# An antibody Fv against the proofreading thioesterase EntH

The target was the proofreading thioesterase EntH from Escherichia coli O6:H1.

Target sequence: MIWKRHLTLDELNATSDNTMVAHLGIVYTRLGDDVLEAEMPVDTRTHQPFGLLHGGASAALAETLGSMAGFMMTRDGQCVVGTELNATHHRPVSEGKVRGVCQPLHLGRQNQSWEIVVFDEQGRRCCTCRLGTAVLG

Starting Fv, numbered sequentially along each chain: VH: QVQLQESGPGLVKPSETLSLTCTVSGGLDRYSSWSWVRQPPGKGLEWIGYIFYSGKAYYNPSLKSRLTISVDMSKSQFSLTLSSATAADTAVYYCARRSFLSPESGLAYWGQGTLVTVSS VL: DIVMTQSPLSLPVTPGEPASISCRSSQSLSDEIFQGRVAWYLQKPGQSPQLLIYLASKRASGVPDRFSGSGSGTDFTLKISRVEAEDVGVYYCMQQLNSPYTFGQGTRLEIK

In silico complex, binder last:
Amino acid sequence: MIWKRHLTLDELNATSDNTMVAHLGIVYTRLGDDVLEAEMPVDTRTHQPFGLLHGGASAALAETLGSMAGFMMTRDGQCVVGTELNATHHRPVSEGKVRGVCQPLHLGRQNQSWEIVVFDEQGRRCCTCRLGTAVLG
Amino acid sequence: QVQLQESGPGLVKPSETLSLTCTVSGGLDRYSSWSWVRQPPGKGLEWIGYIFYSGKAYYNPSLKSRLTISVDMSKSQFSLTLSSATAADTAVYYCARRSFLSPESGLAYWGQGTLVTVSS
Amino acid sequence: DIVMTQSPLSLPVTPGEPASISCRSSQSLSDEIFQGRVAWYLQKPGQSPQLLIYLASKRASGVPDRFSGSGSGTDFTLKISRVEAEDVGVYYCMQQLNSPYTFGQGTRLEIK
Repeated sequence: MIWKRHLTLDELNATSDNTMVAHLGIVYTRLGDDVLEAEMPVDTRTHQPFGLLHGGASAALAETLGSMAGFMMTRDGQCVVGTELNATHHRPVSEGKVRGVCQPLHLGRQNQSWEIVVFDEQGRRCCTCRLGTAVLG
Repeated sequence: QVQLQESGPGLVKPSETLSLTCTVSGGLDRYSSWSWVRQPPGKGLEWIGYIFYSGKAYYNPSLKSRLTISVDMSKSQFSLTLSSATAADTAVYYCARRSFLSPESGLAYWGQGTLVTVSS
Repeated sequence: DIVMTQSPLSLPVTPGEPASISCRSSQSLSDEIFQGRVAWYLQKPGQSPQLLIYLASKRASGVPDRFSGSGSGTDFTLKISRVEAEDVGVYYCMQQLNSPYTFGQGTRLEIK
């Protein structure tokens, strides 16, 4: 288990209220030893104009997961800020929900790198993301 | 250092509303949950509920129908109201804080507590 | 609601001797990451509760190493290796796995 902060799923989800995270319907669903997962609906909240999951919504899911995971890797007095996000979109999704899976690539003292992979309900890879974060404090 | 202080009337008449406020030195931050816990005289601790910075609150189901917890960011305060008070609501009321910035996942910061007596 | 049952409810101890307090939950408090989402508090006479142990076995800041927690699933134990006079008070376990969070009934530790 890698986490330095010990939030519950209820606590993680409560941080989302009155934010873009809640507006997009993103819900954290699993916290494992080295993984954080969330689901996001594919509906009018997250659709692009032609009825497919907006690429920006997938990026928002990835940023959300990587930033929260990065926060849970900090100590008292520290926080994280995103420095860069890369997203490669592989498959369209038109309905249902997607699942984002966040795992660490590098956990440095001042910089972190996270991989977030977005899957459809059939388990197919729909988006591959990398988030860099800086540790402040 | 975060410090918590409960305030409110020490005596409440039956059927009236019990109201308490917790003032938080250093302010309410988005990385904490803010709890109420009570202890009837000579008895154990009972969790009442907690609230996040956003105003989202979670309540003990046994009290939920009478209970409101709220937050006022501008005053660095969070509050408890319990309507239709009865003698069973007589207790010492504590406010407490859990910080998500701390590795300690319990209620690490407590107020001094304030006794509220429900009596005619 | 998860019921937390402590035993014993009263614990007279001779100074310098060990003490052990049990807490049993009506449901497993283990999850994928942790052996138990349970905390232990001490309420000294006339004082507010203070956090001793979190996540079943981790000591809070400033808590002497004579205090230790253990357990998993539904069974948890707080141990004091050598009781001191300042340890007098009521000990509570509390689960933080599911809302509503619940306390045990308390164990009163006294010096005999």

Every structure and outcome here reflects a prediction model's picture of the interface, and none was measured at the bench.

## CDR-L1 and the target's Phe71 patch

The first variant combined heavy-chain Tyr58→Ile with light-chain Glu32→Ala and ranked far worse than the starting sequence. Tyr58 had grazed the target's Asp10 and Ala14, while Glu32 had formed a salt bridge with the target's Arg30 and rested against its Gly32. The variant could not be docked with confidence, so the damage could not be traced to either substitution.

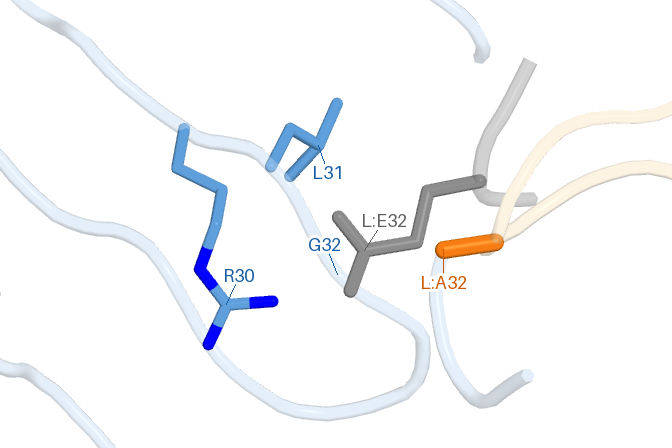
Light-chain Glu32→Ala beside target Arg30, Leu31 and Gly32, with the old side chain in gray, the new one in orange and target residues in blue. Each close-up shows one of several predicted models, with close polar atoms joined by dashes; the description keeps to bonds found in a majority of the models.

Heavy-chain Tyr31→Trp, in CDR-H1, was predicted to improve binding greatly. Tyrosine had reached only the target's Phe71, whereas tryptophan also covered Thr15 and Met68, its larger ring probably filling this mostly nonpolar patch better. Next door, heavy-chain Arg30 gained hydrogen bonds to the backbone of target Thr15 and Asp17. This variant became the parent sequence.

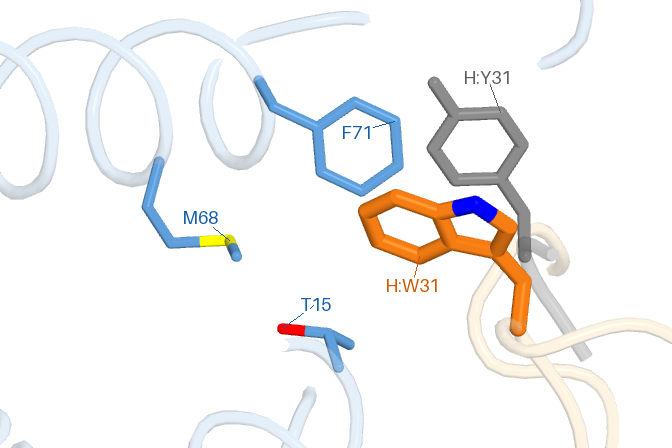
Heavy-chain Tyr31→Trp with target Thr15, Met68 and Phe71.

With heavy-chain Ser102→Gly and light-chain Glu32→Arg together, predicted binding fell sharply. Glycine, like serine, only skirted the target's Arg5 and Asp76. The charge reversal traded the salt bridge with target Arg30 for one with target Asp33. The new pairing may have been poorer, or glycine may have loosened CDR-H3.

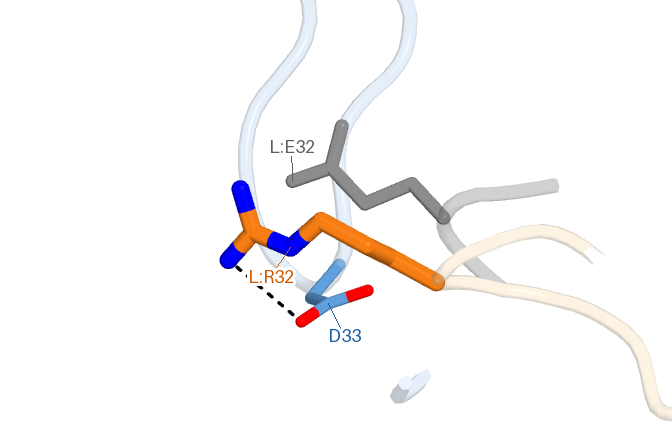
Light-chain Glu32→Arg near target Asp33, with the old binder laid onto the new pose.

Pairing heavy-chain Trp31→Ile with heavy-chain Pro103→Ile was predicted to be strongly deleterious. Ile31 made no lasting contact with the patch tryptophan had covered. Ile103 lay against the target's Arg5 and added backbone hydrogen bonds to its His6 and Asp76, where proline had simply touched Asp76. Losing the ring was the likelier cause, although this variant did not isolate it.

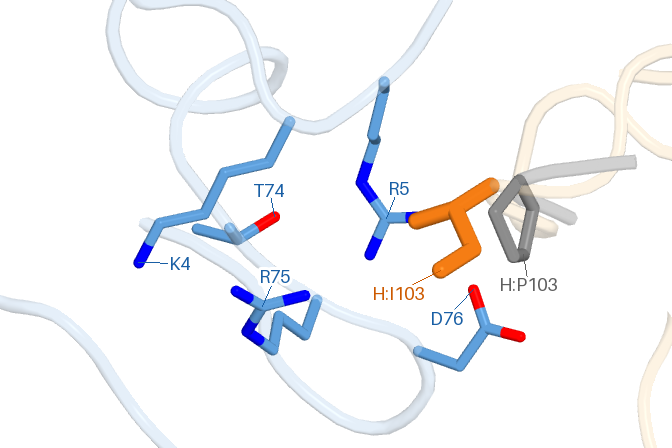
Heavy-chain Pro103→Ile with target Arg5, Arg75 and Asp76.

Heavy-chain Leu101→Ile plus light-chain Ile33→Val ranked worse than the parent sequence. Position 101 kept its backbone hydrogen bond to target Arg5 and its contact with Phe71, and valine still met target Met1, Leu31 and Gly32. Heavy-chain Phe100 lost touch with target Thr15, but the contacts otherwise explained little.

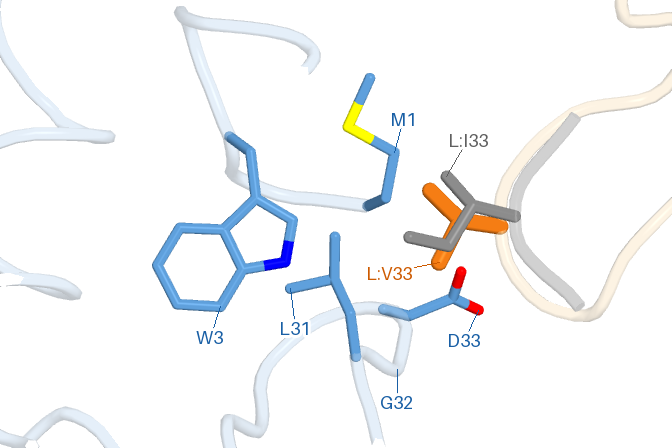
Light-chain Ile33→Val with target Met1, Leu31 and Gly32.

## Polar contacts at the target's Asp17, Arg30 and Arg5

Heavy-chain Ser54→Thr, in CDR-H2, made binding much less likely, by the model. Serine had hydrogen-bonded to the target's Asp17. Threonine stayed against that residue but lost the bond, making a backbone hydrogen bond to target Asn18 instead. Heavy-chain Arg30 also lost both its bonds to the target backbone, and heavy-chain Trp31 left target Thr15. The extra methyl group may have disturbed a close fit shared by both loops.

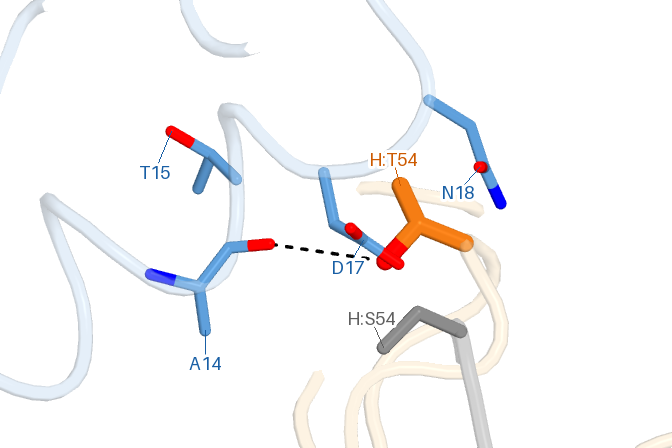
Heavy-chain Ser54→Thr with target Thr15, Asp17 and Asn18.

Light-chain Glu32→Gln was predicted to impair binding. Glutamine, similar in size but uncharged, gave up the salt bridge with target Arg30 and the contact with Gly32, and only brushed Asp33. That suggested the negative charge helped hold this part of CDR-L1 against the target.

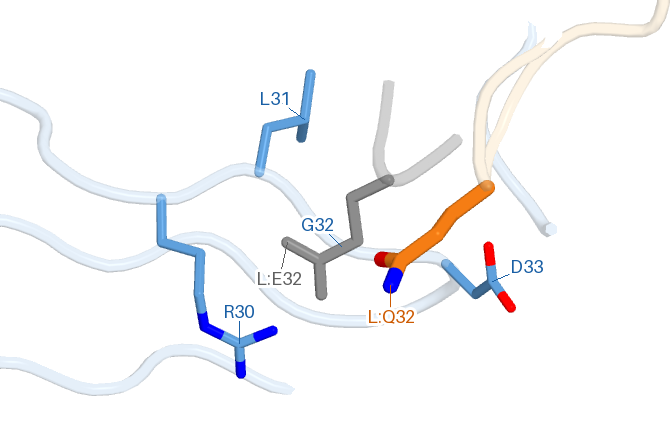
Light-chain Glu32→Gln with target Arg30, Gly32 and Asp33.

Predicted binding was also reduced by heavy-chain Ser54→Asn. Asparagine touched the target's Asp17 without hydrogen-bonding to it. Both replacements for serine were capable of donating a hydrogen bond, so the site seemed to need a small side chain with its donor in just the right place.

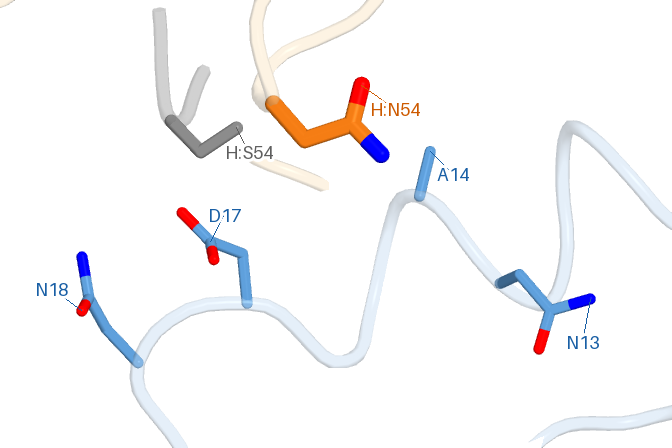
Heavy-chain Ser54→Asn with target Ala14, Asp17 and Asn18.

Heavy-chain Leu101→Lys, in CDR-H3, was predicted to be neutral and was not carried forward. Lysine preserved both the backbone hydrogen bond to target Arg5 and the contact with Phe71. A backbone bond needs no particular side chain, and lysine's long hydrocarbon stem could plausibly stand in for leucine against the ring.

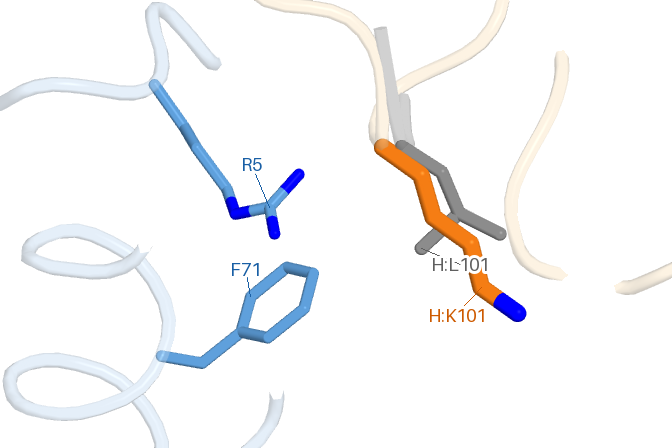
Heavy-chain Leu101→Lys with target Arg5 and Phe71.

Heavy-chain Lys56→Arg ranked better. In the parent sequence, lysine had held no consistent contact, while arginine lay against the target's Ala14 and formed a salt bridge with its Asp17. The charge was the same, so the gain probably came from the reach and flat shape of the guanidinium group, which pairs well with a carboxylate. Arg56 joined Trp31 in the parent sequence.

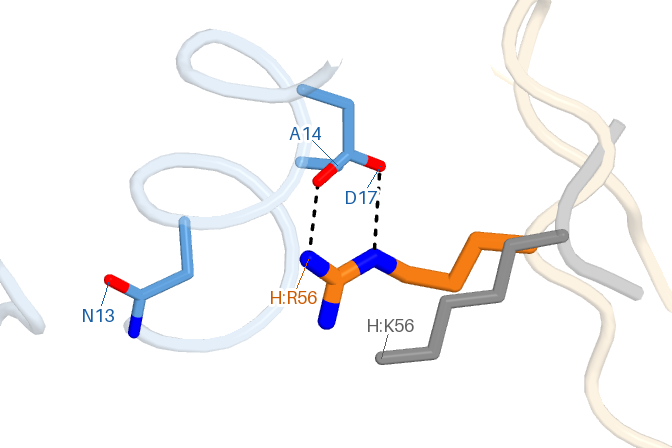
Heavy-chain Lys56→Arg with target Ala14 and Asp17.

Heavy-chain Arg30→Asp, together with Tyr54→Met in the light-chain framework, was far less likely to bind, by the model. Aspartate lost arginine's hydrogen bonds to the backbone of target Thr15 and Asp17, and methionine lost tyrosine's faint contact with target His6. Aspartate cannot donate to backbone carbonyls and might be repelled by Asp17, which made it the likelier, though unproven, cause.

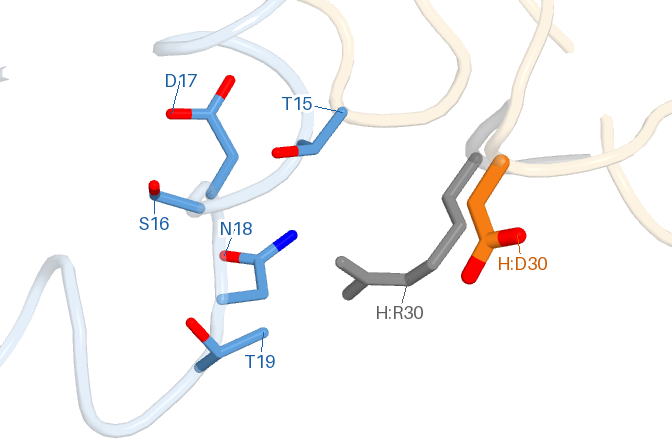
Heavy-chain Arg30→Asp with target Thr15, Ser16 and Asp17.

Light-chain Glu32→Gln was tried again, now alongside heavy-chain Arg56, and ranked worse. As before, glutamine let go of the target's Arg30 and Gly32 and barely reached Asp33, so the preference for glutamate held in both backgrounds.

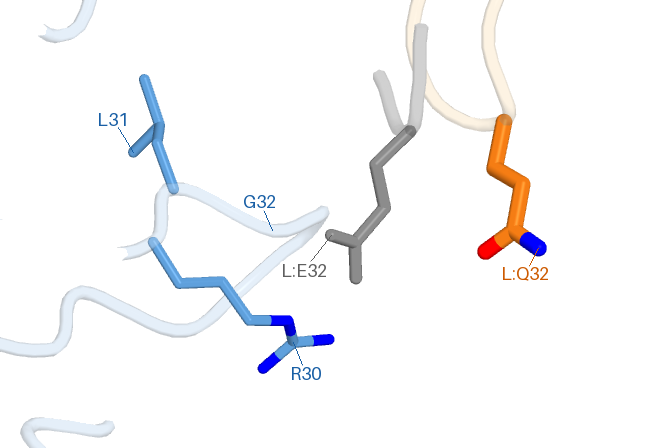
Light-chain Glu32→Gln with target Arg30, Leu31 and Gly32.

## The target's Asp10 helix and its surroundings

Heavy-chain Ser33→Tyr and heavy-chain Pro103→Glu were jointly predicted to be beneficial. Serine had made no sustained contact, but tyrosine hydrogen-bonded to the side chain and backbone of target Asp10 and lay across Glu11 and Ala14. Heavy-chain Tyr50 gained a bond to Asp10 too. Glu103 added backbone hydrogen bonds to target His6 and Asp76 and a salt bridge with Arg75, though it sat close to the like charge of Asp76. Either substitution could have driven the gain, and both entered the parent sequence.

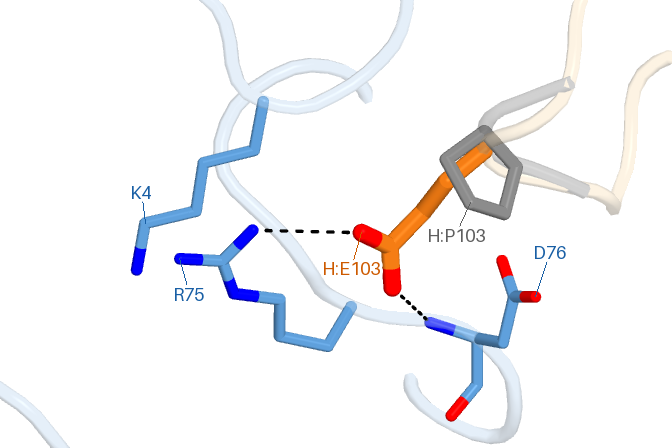
Heavy-chain Pro103→Glu with target Lys4, Arg75 and Asp76.

Heavy-chain Arg56→Gly caused a large drop in predicted binding. With no side chain, glycine lost the salt bridge to target Asp17 and hardly touched Ala14. The whole pose shifted, drawing heavy-chain Trp31 off target Thr15 and heavy-chain Tyr33 off target Ala14. Arginine thus appeared to help position its neighbours as well.

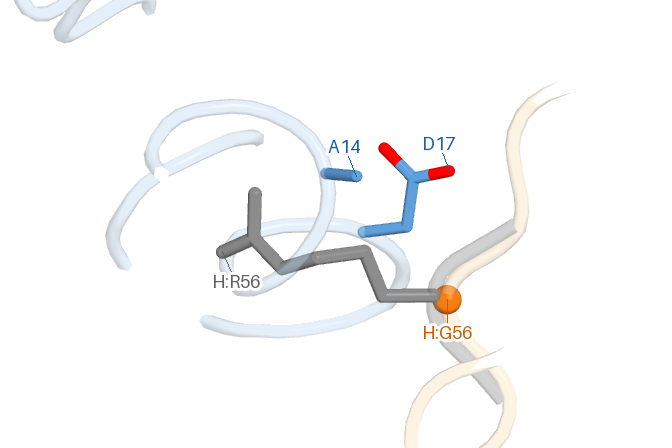
Heavy-chain Arg56→Gly near target Ala14 and Asp17, with the old binder laid onto the new pose.

## Around the target's His6 and Asp76

Light-chain Leu55→Ala, in CDR-L2, left predicted binding unchanged. Alanine still rested against the target's His6, suggesting that leucine's extra bulk contributed little. The parent sequence kept leucine.

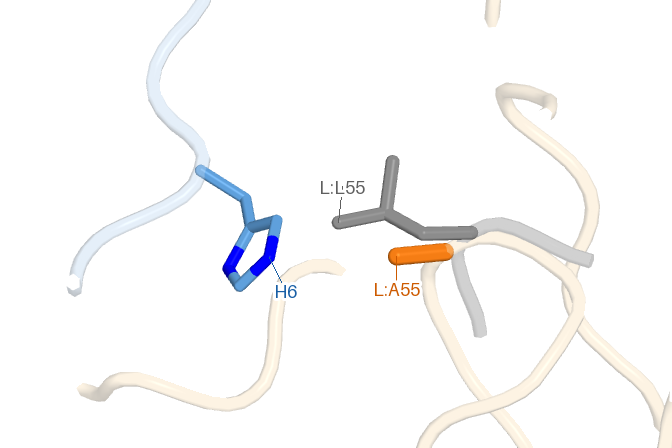
Light-chain Leu55→Ala with target His6.

Light-chain Phe34→Gly ranked about level with the parent sequence and was not retained. The ring's contacts with target Met1 and His6 vanished, as did the salt bridge from light-chain Glu32 and a backbone bond from heavy-chain Glu103. A new hydrogen bond from light-chain Gln35 to target His6 may have compensated, but the contacts did not fully explain the tolerance. The Glu32 salt bridge was apparently not essential in every setting.

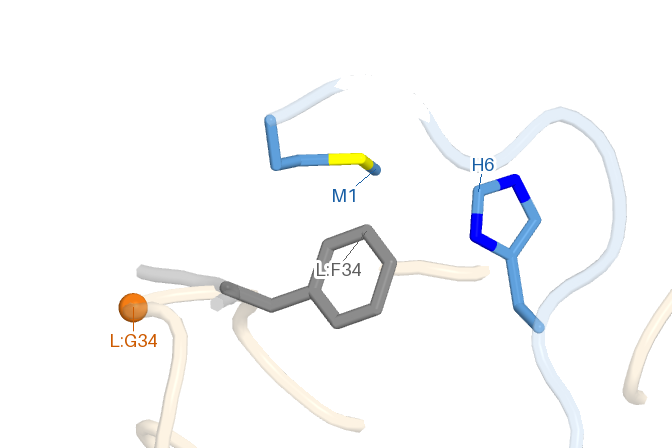
Light-chain Phe34→Gly with target Met1 and His6.

Heavy-chain Glu103→Val was predicted to be neutral, so glutamate stayed. Valine lost the salt bridge with target Arg75 and removed the like-charge pairing with Asp76, while keeping the backbone hydrogen bonds to His6 and Asp76. The glutamate side chain therefore seemed to offer little net benefit. The earlier gain more likely came from heavy-chain Tyr33, from replacing proline, which has no backbone NH to donate, or from both.

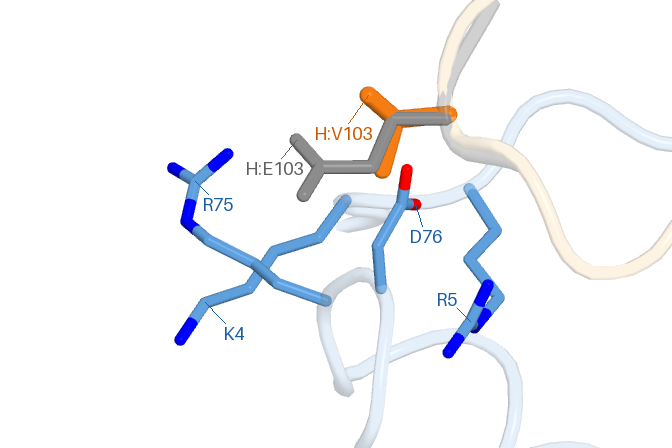
Heavy-chain Glu103→Val with target Arg5, Arg75 and Asp76.

## What EntH wants from a binder

The best design carried heavy-chain Tyr31→Trp, Ser33→Tyr, Lys56→Arg and Pro103→Glu. It ranked far better than the start, and its interface was predicted with confidence.

Final sequence: VH: QVQLQESGPGLVKPSETLSLTCTVSGGLDRWSYWSWVRQPPGKGLEWIGYIFYSGRAYYNPSLKSRLTISVDMSKSQFSLTLSSATAADTAVYYCARRSFLSEESGLAYWGQGTLVTVSS VL: DIVMTQSPLSLPVTPGEPASISCRSSQSLSDEIFQGRVAWYLQKPGQSPQLLIYLASKRASGVPDRFSGSGSGTDFTLKISRVEAEDVGVYYCMQQLNSPYTFGQGTRLEIK

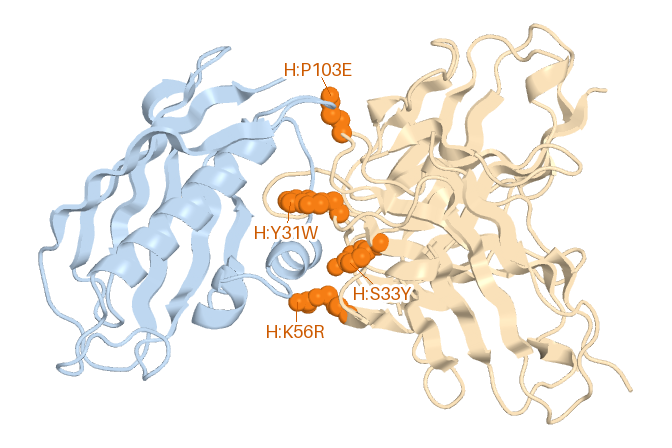
The final complex, with the target in pale blue, the binder in pale orange and side chains that differ from the start as orange spheres.

The predictions favored a large aromatic at heavy-chain 31, over the target's Thr15 and Phe71, and two partners for the target's Asp17: a small hydroxyl from heavy-chain Ser54 and a guanidinium from heavy-chain Arg56. In the best design, heavy-chain tyrosines at 33, 50 and 58 hydrogen-bonded to target Asp10, while heavy-chain Arg98 and Phe100, never varied, engaged target Glu11. An acid was preferred at light-chain 32, opposite target Arg30.

Heavy-chain 101 and 103 bonded through their backbones and accepted lysine and valine respectively, and light-chain 34 and 55 could each shrink without predicted cost. The model disfavored enlarging heavy-chain Ser54, removing the heavy-chain Arg56 side chain and neutralizing light-chain Glu32. Isoleucine at heavy-chain 31 or 58 and aspartate at heavy-chain 30 also looked best avoided, though that evidence came only from paired substitutions.